The target is a DUF2591 family protein from Variovorax paradoxus, possibly just one domain of it: MKLKVSELSAAELDRFVAILERRAPGADFSPSTIHAHGSPLLDREDVMLSPMPTHRRDWLAVATDREGSPRGANRGTYQQGPSQLIAGMRALLSKYVGPEFEAKDVDAAGARRRRPR

The starting binder is a nanobody (VHH): QVQLVESGGGLVQAGGSLRLSCAASGYLDNALWVGWFRQAPGKEREGVAAMIVGNGEPLYADSVKGRFTISRDKGKNTVYLQMDSLKPEDTATYYCAAAFRGTRTYGYTQWGQGTQVTVSS

Backbone model:
């Protein structure tokens, strides 16, 4: 069954991001709600944030390649959400699994991905 | 620094149409989005329409969906707002704006000077 990144709750985002990050089940890790957890990931993944131009309280996020120039920011994976961290985590997750995915794809993407903490 | 200049505003009767243009002094390809905001006297500035530059996806405020169309010439530094079926409540100063990547996670927004649109009954 395919899931849409844009429809994931904060709890679902935290769970899938934890898998992508190779964190143990049950770890104290809430990157979609706790800035100390999420902001380092947004910085590492070069996620740009902007207020949504047509919806005052929403956020637009784009994740780009680390090698990207400023031009790379406009070619990344775009997501939105009701907070900076939710939009940002959606952009981060979709960068690795696409805008629609199956839950098993997250574990496979995490295995292929090697990132220091 | 990119400068944005609006044109095409004016006086039009309800039900009429108007096309706004926004000329940029540099390429908009580095922007996250480019779009249009409006502000009527005594009201907060509100976003009307925008285009996500990287994929061309348009975004519209609910109040203008189906009546306004944002477009951009491929490779051009010009953004358009086609406004059809205009209503008196569309009367406002319209501003072109674009969000650019800064040196940090958050970008910055560049604004034009505005063009007046007045819709009479």
């Amino acid at each position: 069954m395919k899931l849409k990144v844009s429809e994931l709750s904060a709890a679902e985002l935290d769970r899938f991001v934890a898998i992508l990050e190779r964190r143990a089940p049950g770890a104290d890790f809430s990157p979609s709600t706790i800035h100390a957890h999420g902001s380092p990931l947004l910085d590492r993944e070069d996620v740009m944030l902007s207020p949504m131009p047509t919806h005052r309280r929403d956020w637009l996020a784009v994740a780009t390649d680390r090698e990207g120039s400023p031009r790379g920011a406009n070619r990344g994976t775009y997501q939105q959400g009701p907070s900076q961290l939710i939009a940002g985590m959606r952009a981060l997750l979709s960068k690795y699994v696409g805008p629609e995915f199956e839950a098993k794809d997250v574990d496979a993407a995490g295995a292929r991905r090697r990132r220091p903490r | 620094q990119v400068q944005l200049v609006e044109s095409g505003g004016g006086l039009v009767q309800a039900g009429g149409s108007l096309r706004l243009s926004c000329a940029a002094s540099g390429y908009l390809d580095n922007a996250l989005w480019v779009g249009w905001f409006r502000q009527a006297p005594g009201k907060e500035r509100e976003g009307v329409a925008a285009m996500i530059v990287g994929n061309g996806e348009p975004l519209y405020a609910d109040s203008v969906k189906g009546r306004f169309t944002i477009s951009r010439d491929k490779g051009k530094n010009t953004v358009y707002l086609q406004m059809d079926s205009l209503k008196p409540e569309d009367t406002a100063t319209y501003y072109c704006a674009a969000a650019f990547r800064g040196t940090r996670t958050y970008g910055y927004t560049q604004w034009g000077q505005g063009t007046q649109v007045t819709v009479s009954s």

The site centers on target strands carrying Met48, Leu49, Ser50, Leu60 and Val62, flanked by Pro53 and Tyr78 in loops and by helical residues such as Asp43 and Gln84. Residues are numbered sequentially along each chain, not by an antibody scheme. All structures and binding effects here are computed estimates, with no experimental test behind them.

Each trial makes substitutions in the baseline, the best binder so far, which changes only when a variant is predicted to beat it.

## Trial 1: L32K

Is L32K anything to worry about for binding?

Result: Yes, binding is predicted to worsen greatly. In the baseline, Leu32 of CDR1 rests against the target's Met48, Leu60 and Val62. With lysine there, no reliable complex emerges, probably because this greasy patch offers nothing to offset a buried charge.

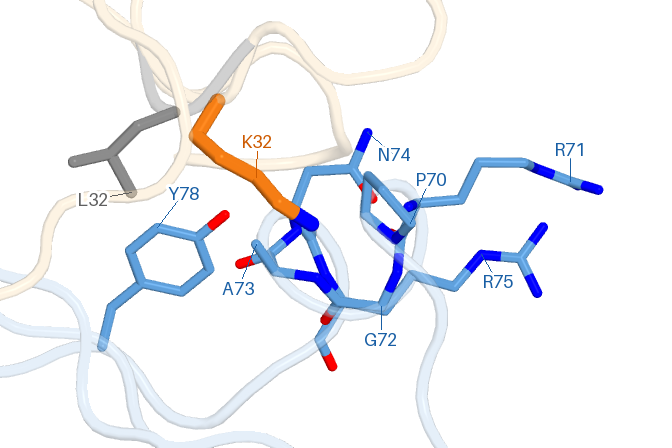
L32K laid onto the baseline's pose, with the old side chain gray, the new one orange and target residues, including Pro70, Arg71 and Tyr78, blue. The close-ups each come from a single predicted structure, whose polar contacts are dashed; the description keeps to bonds found in a majority of the models.

## Trial 2: A50D and T105S

Can the A50D, T105S variant out-bind the baseline?

Result: No, it is predicted to fall far short. Ala50 in CDR2 lies against target Pro53, while Thr105 in CDR3 touches target Leu49 and pairs with it backbone to backbone. The variant has no dependable pose. A charge beside the proline and the loss of threonine's methyl group are both plausible causes.

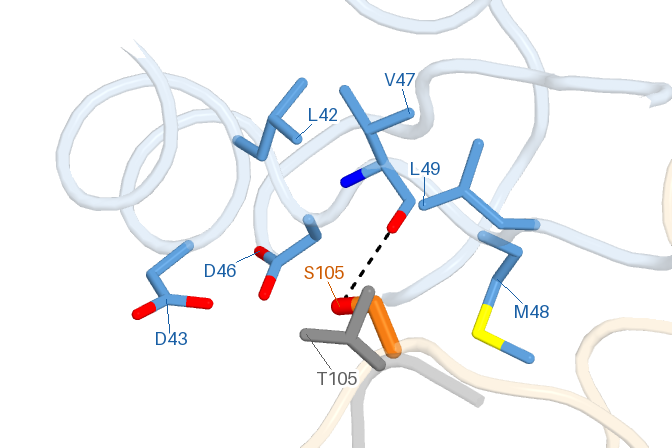
T105S near target Leu42, Asp43 and Leu49.

## Trial 3: N30Y and V53N

If the N30Y, V53N variant were made, how would its grip change?

Result: Its predicted grip would loosen. Neither Asn30 in CDR1 nor Val53 in CDR2 has a lasting contact in the baseline. The new Tyr30 leans on target Pro70, and Asn53 makes a backbone hydrogen bond to target Tyr78. These gains do not explain the decline.

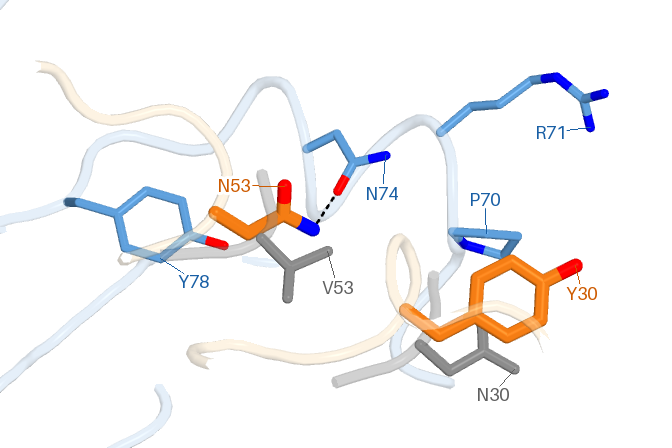
N30Y and V53N with target Pro70, Arg71, Asn74 and Tyr78.

## Trial 4: L32Q and V53A

Is binding lower or higher after L32Q and V53A?

Result: Much lower, by prediction, and the binder finds no convincing placement. Val53 has no stable contact to lose, so suspicion falls on Gln32, which brings a polar amide to the target's hydrophobic Met48, Leu60 and Val62. The pairing leaves this unproven.

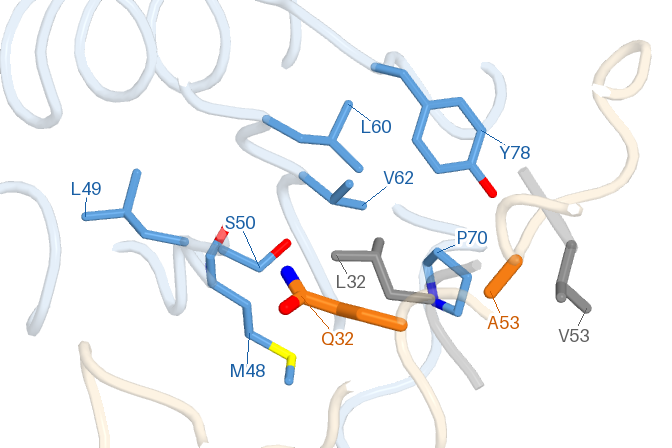
L32Q and V53A with target Met48, Leu60, Val62 and Tyr78.

## Trial 5: D29Y and L32A

If D29Y and L32A were adopted, would they be worth keeping?

Result: No, predicted binding declines. CDR1 position 29 makes no lasting contact as either residue. Ala32 gives up leucine's packing and only grazes target Ser50. In CDR3, Thr105 and Tyr106 stop packing against target Leu49, and Tyr106 loses its hydrogen bond to target Gln84. Alanine seems too small to fill the patch.

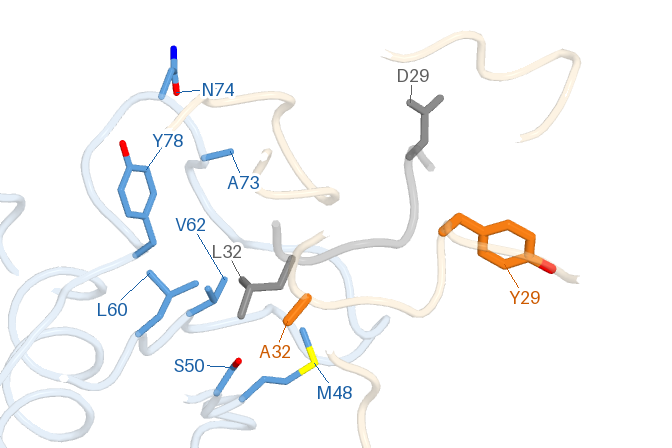
L32A and D29Y with target Met48, Ser50, Leu60 and Val62.

## Trial 6: W33V and L59S

Is the W33V, L59S variant a stronger binder than the baseline?

Result: No, it is modeled as weaker. Trp33 in CDR1 hydrogen-bonds to target Ser50 and covers target Pro53, and Leu59 in CDR2 touches target Met52 and Pro53. Their replacements find other partners: Val33 meets target Leu60, and Ser59 hydrogen-bonds to target Thr54.

The binder shifts, breaking Thr105's backbone pairing with target Leu49 and framework Glu44's salt bridge to target Arg56. The larger side chains around the proline probably help hold the pose.

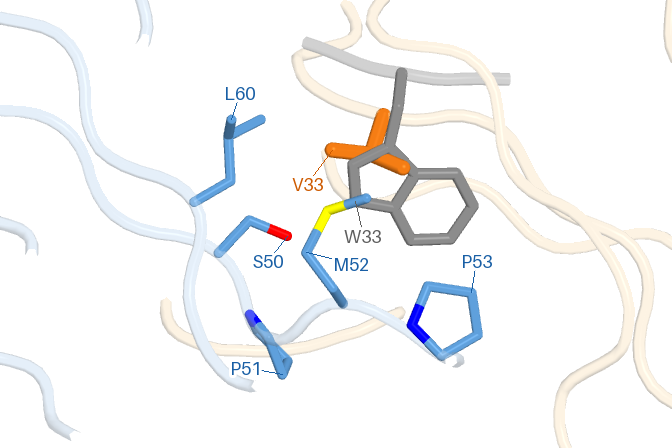
W33V with target Ser50, Pro53 and Leu60.

## Trial 7: A50T and T105I

Should A50T with T105I raise any concern about binding?

Result: Yes, binding is expected to worsen. Thr50 still touches target Pro53. Ile105 keeps the backbone pairing and spreads over target Leu42, Asp43, Val47 and Leu49. The binder's Arg104 gains a salt bridge to target Asp43 and Gly107 pairs with the target's Leu49 backbone, while Tyr106 stops packing on target Gln84. The mostly added contacts leave the decline unexplained, though threonine may crowd the proline.

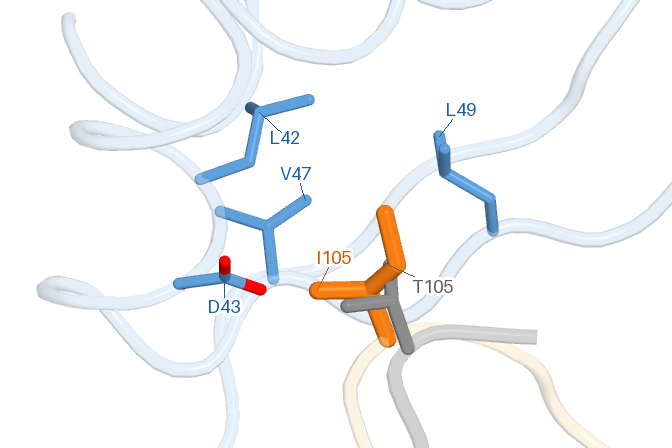
T105I with target Leu42, Asp43, Val47 and Leu49.

## Trial 8: Y106V and G107A

Can the Y106V, G107A variant out-bind the baseline?

Result: Yes, it is predicted to, and both CDR3 substitutions enter the baseline. Val106 trades tyrosine's contacts with target Leu49 and Gln84 for packing against target Trp59. Where Gly107 only brushes the target, Ala107 rests on target Met48 and forms a backbone hydrogen bond with target Leu49. Both new residues are less flexible than glycine and may steady the loop along the strand, but their shares cannot be separated.

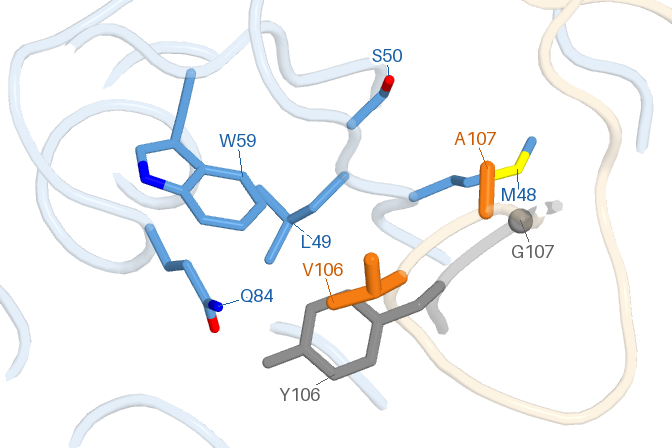
Y106V and G107A with target Met48, Leu49, Trp59 and Gln84.

## Trial 9: I52P and R101K

If the I52P, R101K variant were made, would its grip tighten or loosen?

Result: Its predicted grip would loosen sharply, leaving no trustworthy pose. In the baseline, Ile52 of CDR2 packs against target Leu60 and Tyr78, and Arg101 of CDR3 lies on target Met48. Proline may distort CDR2, while lysine keeps the charge but lacks arginine's broad, flat tip. Either could be responsible.

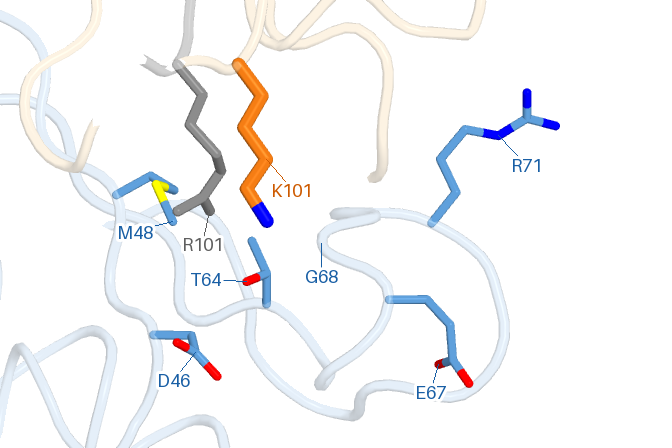
R101K with target Asp46, Met48, Glu67 and Gly68.

## Trial 10: T105N

Is binding lower or higher after T105N?

Result: Neither; the prediction is essentially the same, so Thr105 stays. Asn105 retains threonine's hydrogen bond to target Asp43 and backbone pairing with target Leu49. It stops packing on that leucine but touches target Leu42 and Asp43 and bonds to the target's Val47 backbone. Val106 and Ala107 lose their packing, so gains and losses appear to cancel.

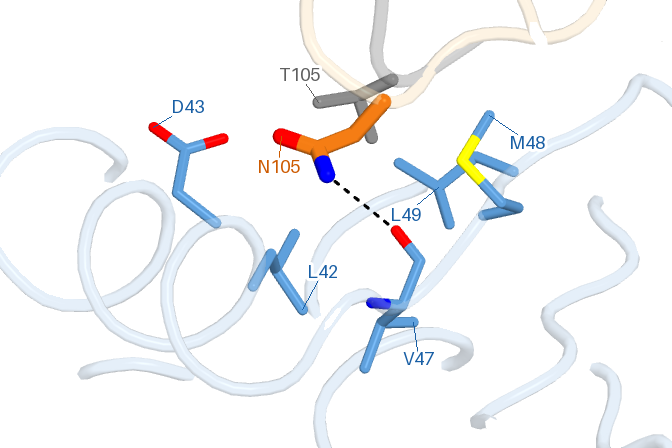
T105N with target Leu42, Asp43, Val47 and Leu49.

## Trial 11: T105Y

If T105Y were adopted, would it be worth keeping?

Result: Yes, predicted binding improves, and Tyr105 joins the baseline. It preserves the backbone pairing with target Leu49, packs against target Ser39, Leu42, Asp43 and Leu49, and hydrogen-bonds to Ser39 in place of Asp43. The binder's Arg104 gains a salt bridge to that aspartate. Val106 and Ala107 lose their packing here too, but a long ring with a polar tip, bridging the target's strand and helix, seems to more than compensate.

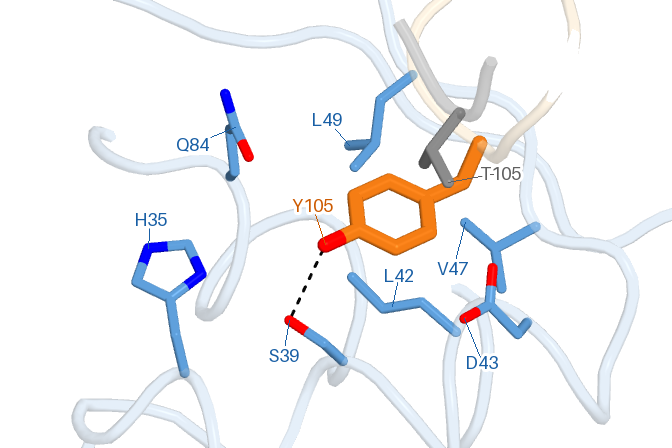
T105Y with target Ser39, Leu42, Asp43 and Leu49.

## Trial 12: I52L and T103R

Is the I52L, T103R variant a stronger binder than the baseline?

Result: No, it is computed to be weaker. Leu52 touches target Val62 instead of Leu60 and Tyr78. In CDR3, Arg103 replaces a threonine with no lasting contact and only skims target Met48. The pose moves, and Trp33 takes over from Leu32 on target Leu60, Val62 and Tyr78. Displacing Leu32 may be the cost, though which substitution drives it is unclear.

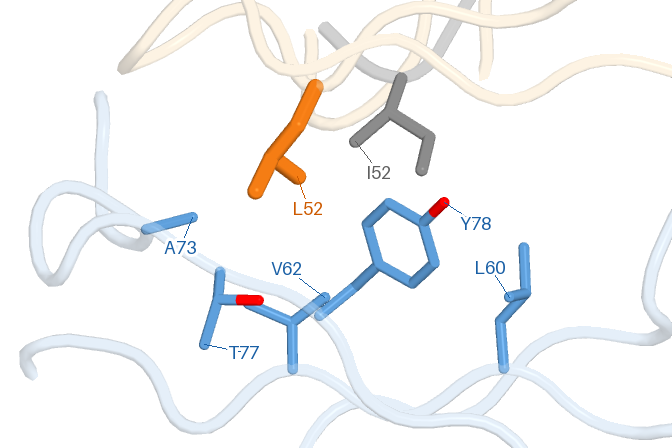
I52L with target Leu60, Val62 and Tyr78.

## Trial 13: A99N

Is there any reason for concern about A99N?

Result: Yes, binding is predicted to become far worse. Ala99 in CDR3 lightly touches target Met48 and Ser50, and Asn99 adds a hydrogen bond to that serine. The contact does not account for the loss; perhaps the space is too tight for an amide or too costly to strip of water.

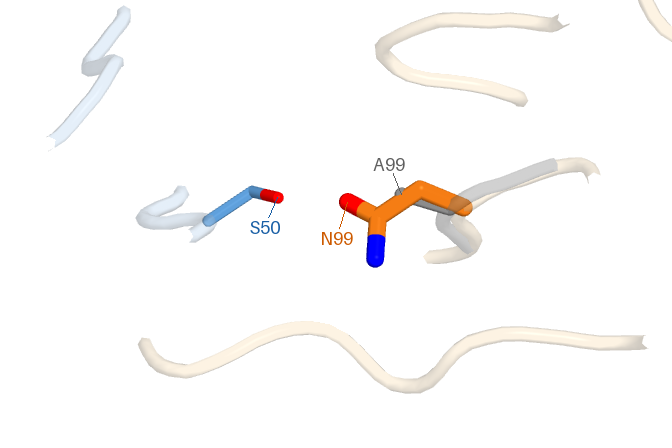
A99N with target Ser50.

## Trial 14: I52L and G102S

Can the I52L, G102S variant out-bind the baseline?

Result: No, the prediction is about a tie, and neither substitution is kept. Leu52 matches isoleucine's packing on target Leu60 and Tyr78, and Ser102 in CDR3 grazes target Met48, where glycine has no steady contact. Leu32 swaps its packing on target Leu60 and Tyr78 for a backbone bond to the tyrosine. Arg101 gains a salt bridge to target Asp46, while Leu59 leaves target Pro53. The exchanges seem to balance.

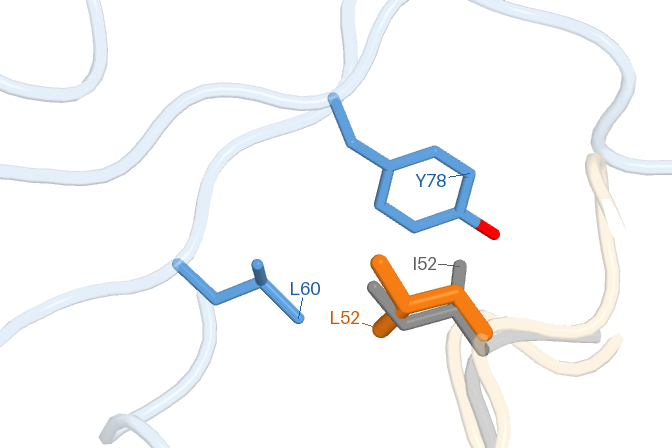
I52L with target Leu60 and Tyr78.

## Trial 15: L32V and I52Y

If the L32V, I52Y variant were made, what would happen to its grip?

Result: Its predicted grip would loosen greatly, with no credible pose. The baseline's Leu32 and Ile52 both pack against target Leu60 and Tyr78, and Leu32 also reaches target Met48, Ser50 and Val62. Shortening one side chain while enlarging the other probably spoils this shared fit.

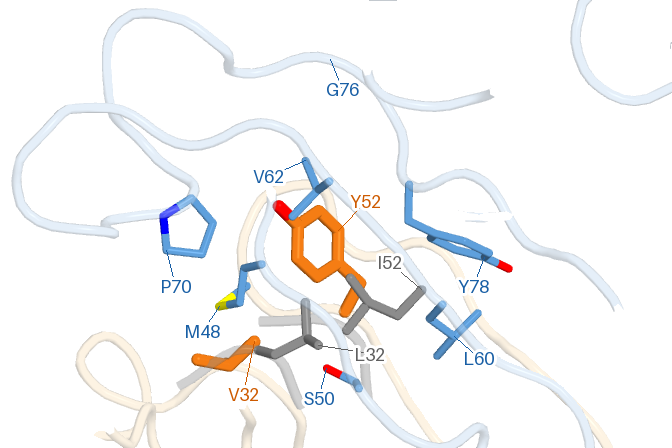
L32V and I52Y with target Met48, Leu60, Val62 and Tyr78.

## Trial 16: I52L and Y108E

Is binding lower or higher after I52L and Y108E?

Result: Higher, by prediction, and both pass into the baseline. Leu52 keeps the packing on target Leu60 and Tyr78, while CDR3 position 108 has no lasting contact before or after. Leu32 and Val53 gain backbone hydrogen bonds to target Tyr78, although Leu32 stops packing on that residue and on target Leu60. Arg101 loses a bond to the target's Asp46 backbone, and framework Arg72 nears the like-charged target Arg71.

The new bonds may help, but the contacts give no clear explanation. I52L has now accompanied a loss, a tie and a gain, and neither substitution is tested alone.

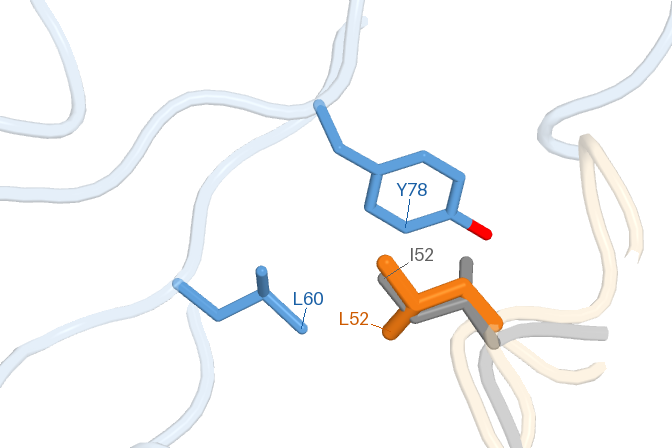
I52L beside target Leu60 and Tyr78.

## Trial 17: L32F and Y105L

If L32F and Y105L were adopted, would they be worth keeping?

Result: No, predicted binding declines. Phe32 touches more than leucine does, adding target Leu49, Ser50, Leu60, Ala61 and Tyr78, but Val53 loses its bond to that tyrosine. Leu105 keeps the backbone pairing yet gives up target Ser39 and the packing on target Leu49, and Arg104's salt bridge disappears. Crowding at position 32, shorter reach at 105 or both may be to blame.

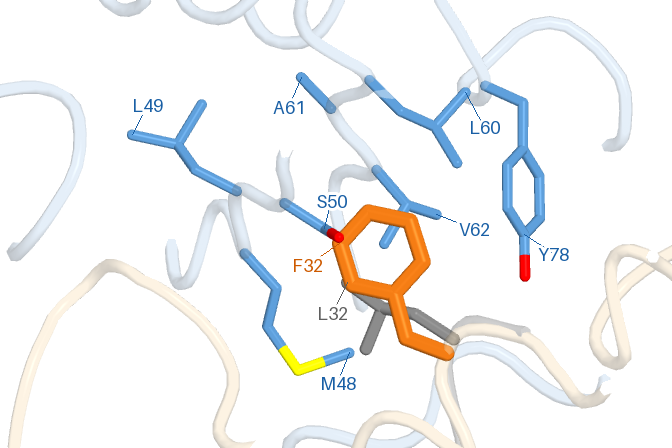
L32F with target Met48, Leu60, Val62 and Tyr78.

## What the target wants

The best design comes from trial 16. It carries I52L, T105Y, Y106V, G107A and Y108E and is predicted to bind far better than the start, with a confidently modeled interface: QVQLVESGGGLVQAGGSLRLSCAASGYLDNALWVGWFRQAPGKEREGVAAMLVGNGEPLYADSVKGRFTISRDKGKNTVYLQMDSLKPEDTATYYCAAAFRGTRYVAETQWGQGTQVTVSS

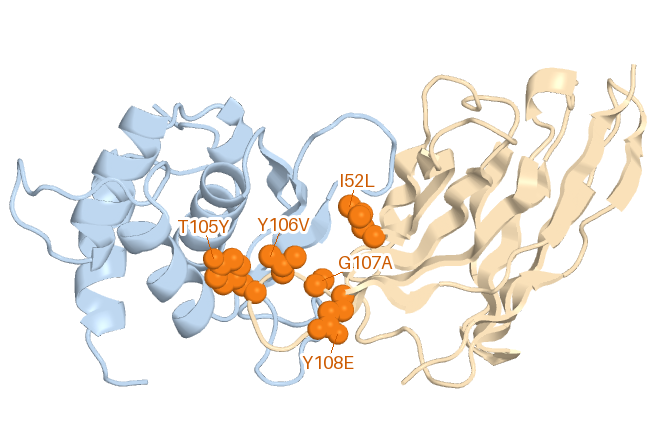
The whole final complex, with the target pale blue, the binder pale orange and side chains that differ from the start as orange spheres.

The predictions favor a medium-sized hydrophobic pair in the binder: leucine at 32 against target Met48 and Val62, and leucine or isoleucine at 52 against target Leu60 and Tyr78. Every variant replacing Leu32 fares worse, though only lysine is tried alone. Target Pro53 is cradled by the binder's Trp33, Phe37, Ala50 and Leu59, and the binder's backbone at 32, 53 and 54 hydrogen-bonds to target Tyr78.

In CDR3, the predictions favor backbone pairing from 105 and 107 to target Leu49, with Val106 and Ala107 as a pair. Tyrosine at 105, reaching target Ser39, is the clearest single gain, and it comes with Arg104's salt bridge to target Asp43.

The models argue against charge at 32 and asparagine in place of the small Ala99. Less certainly, they disfavor larger or charged residues at 50, proline or tyrosine at 52, and shrinking Trp33 and Leu59 together. Extra contacts alone are a poor guide, since several variants add them and are still predicted to bind worse.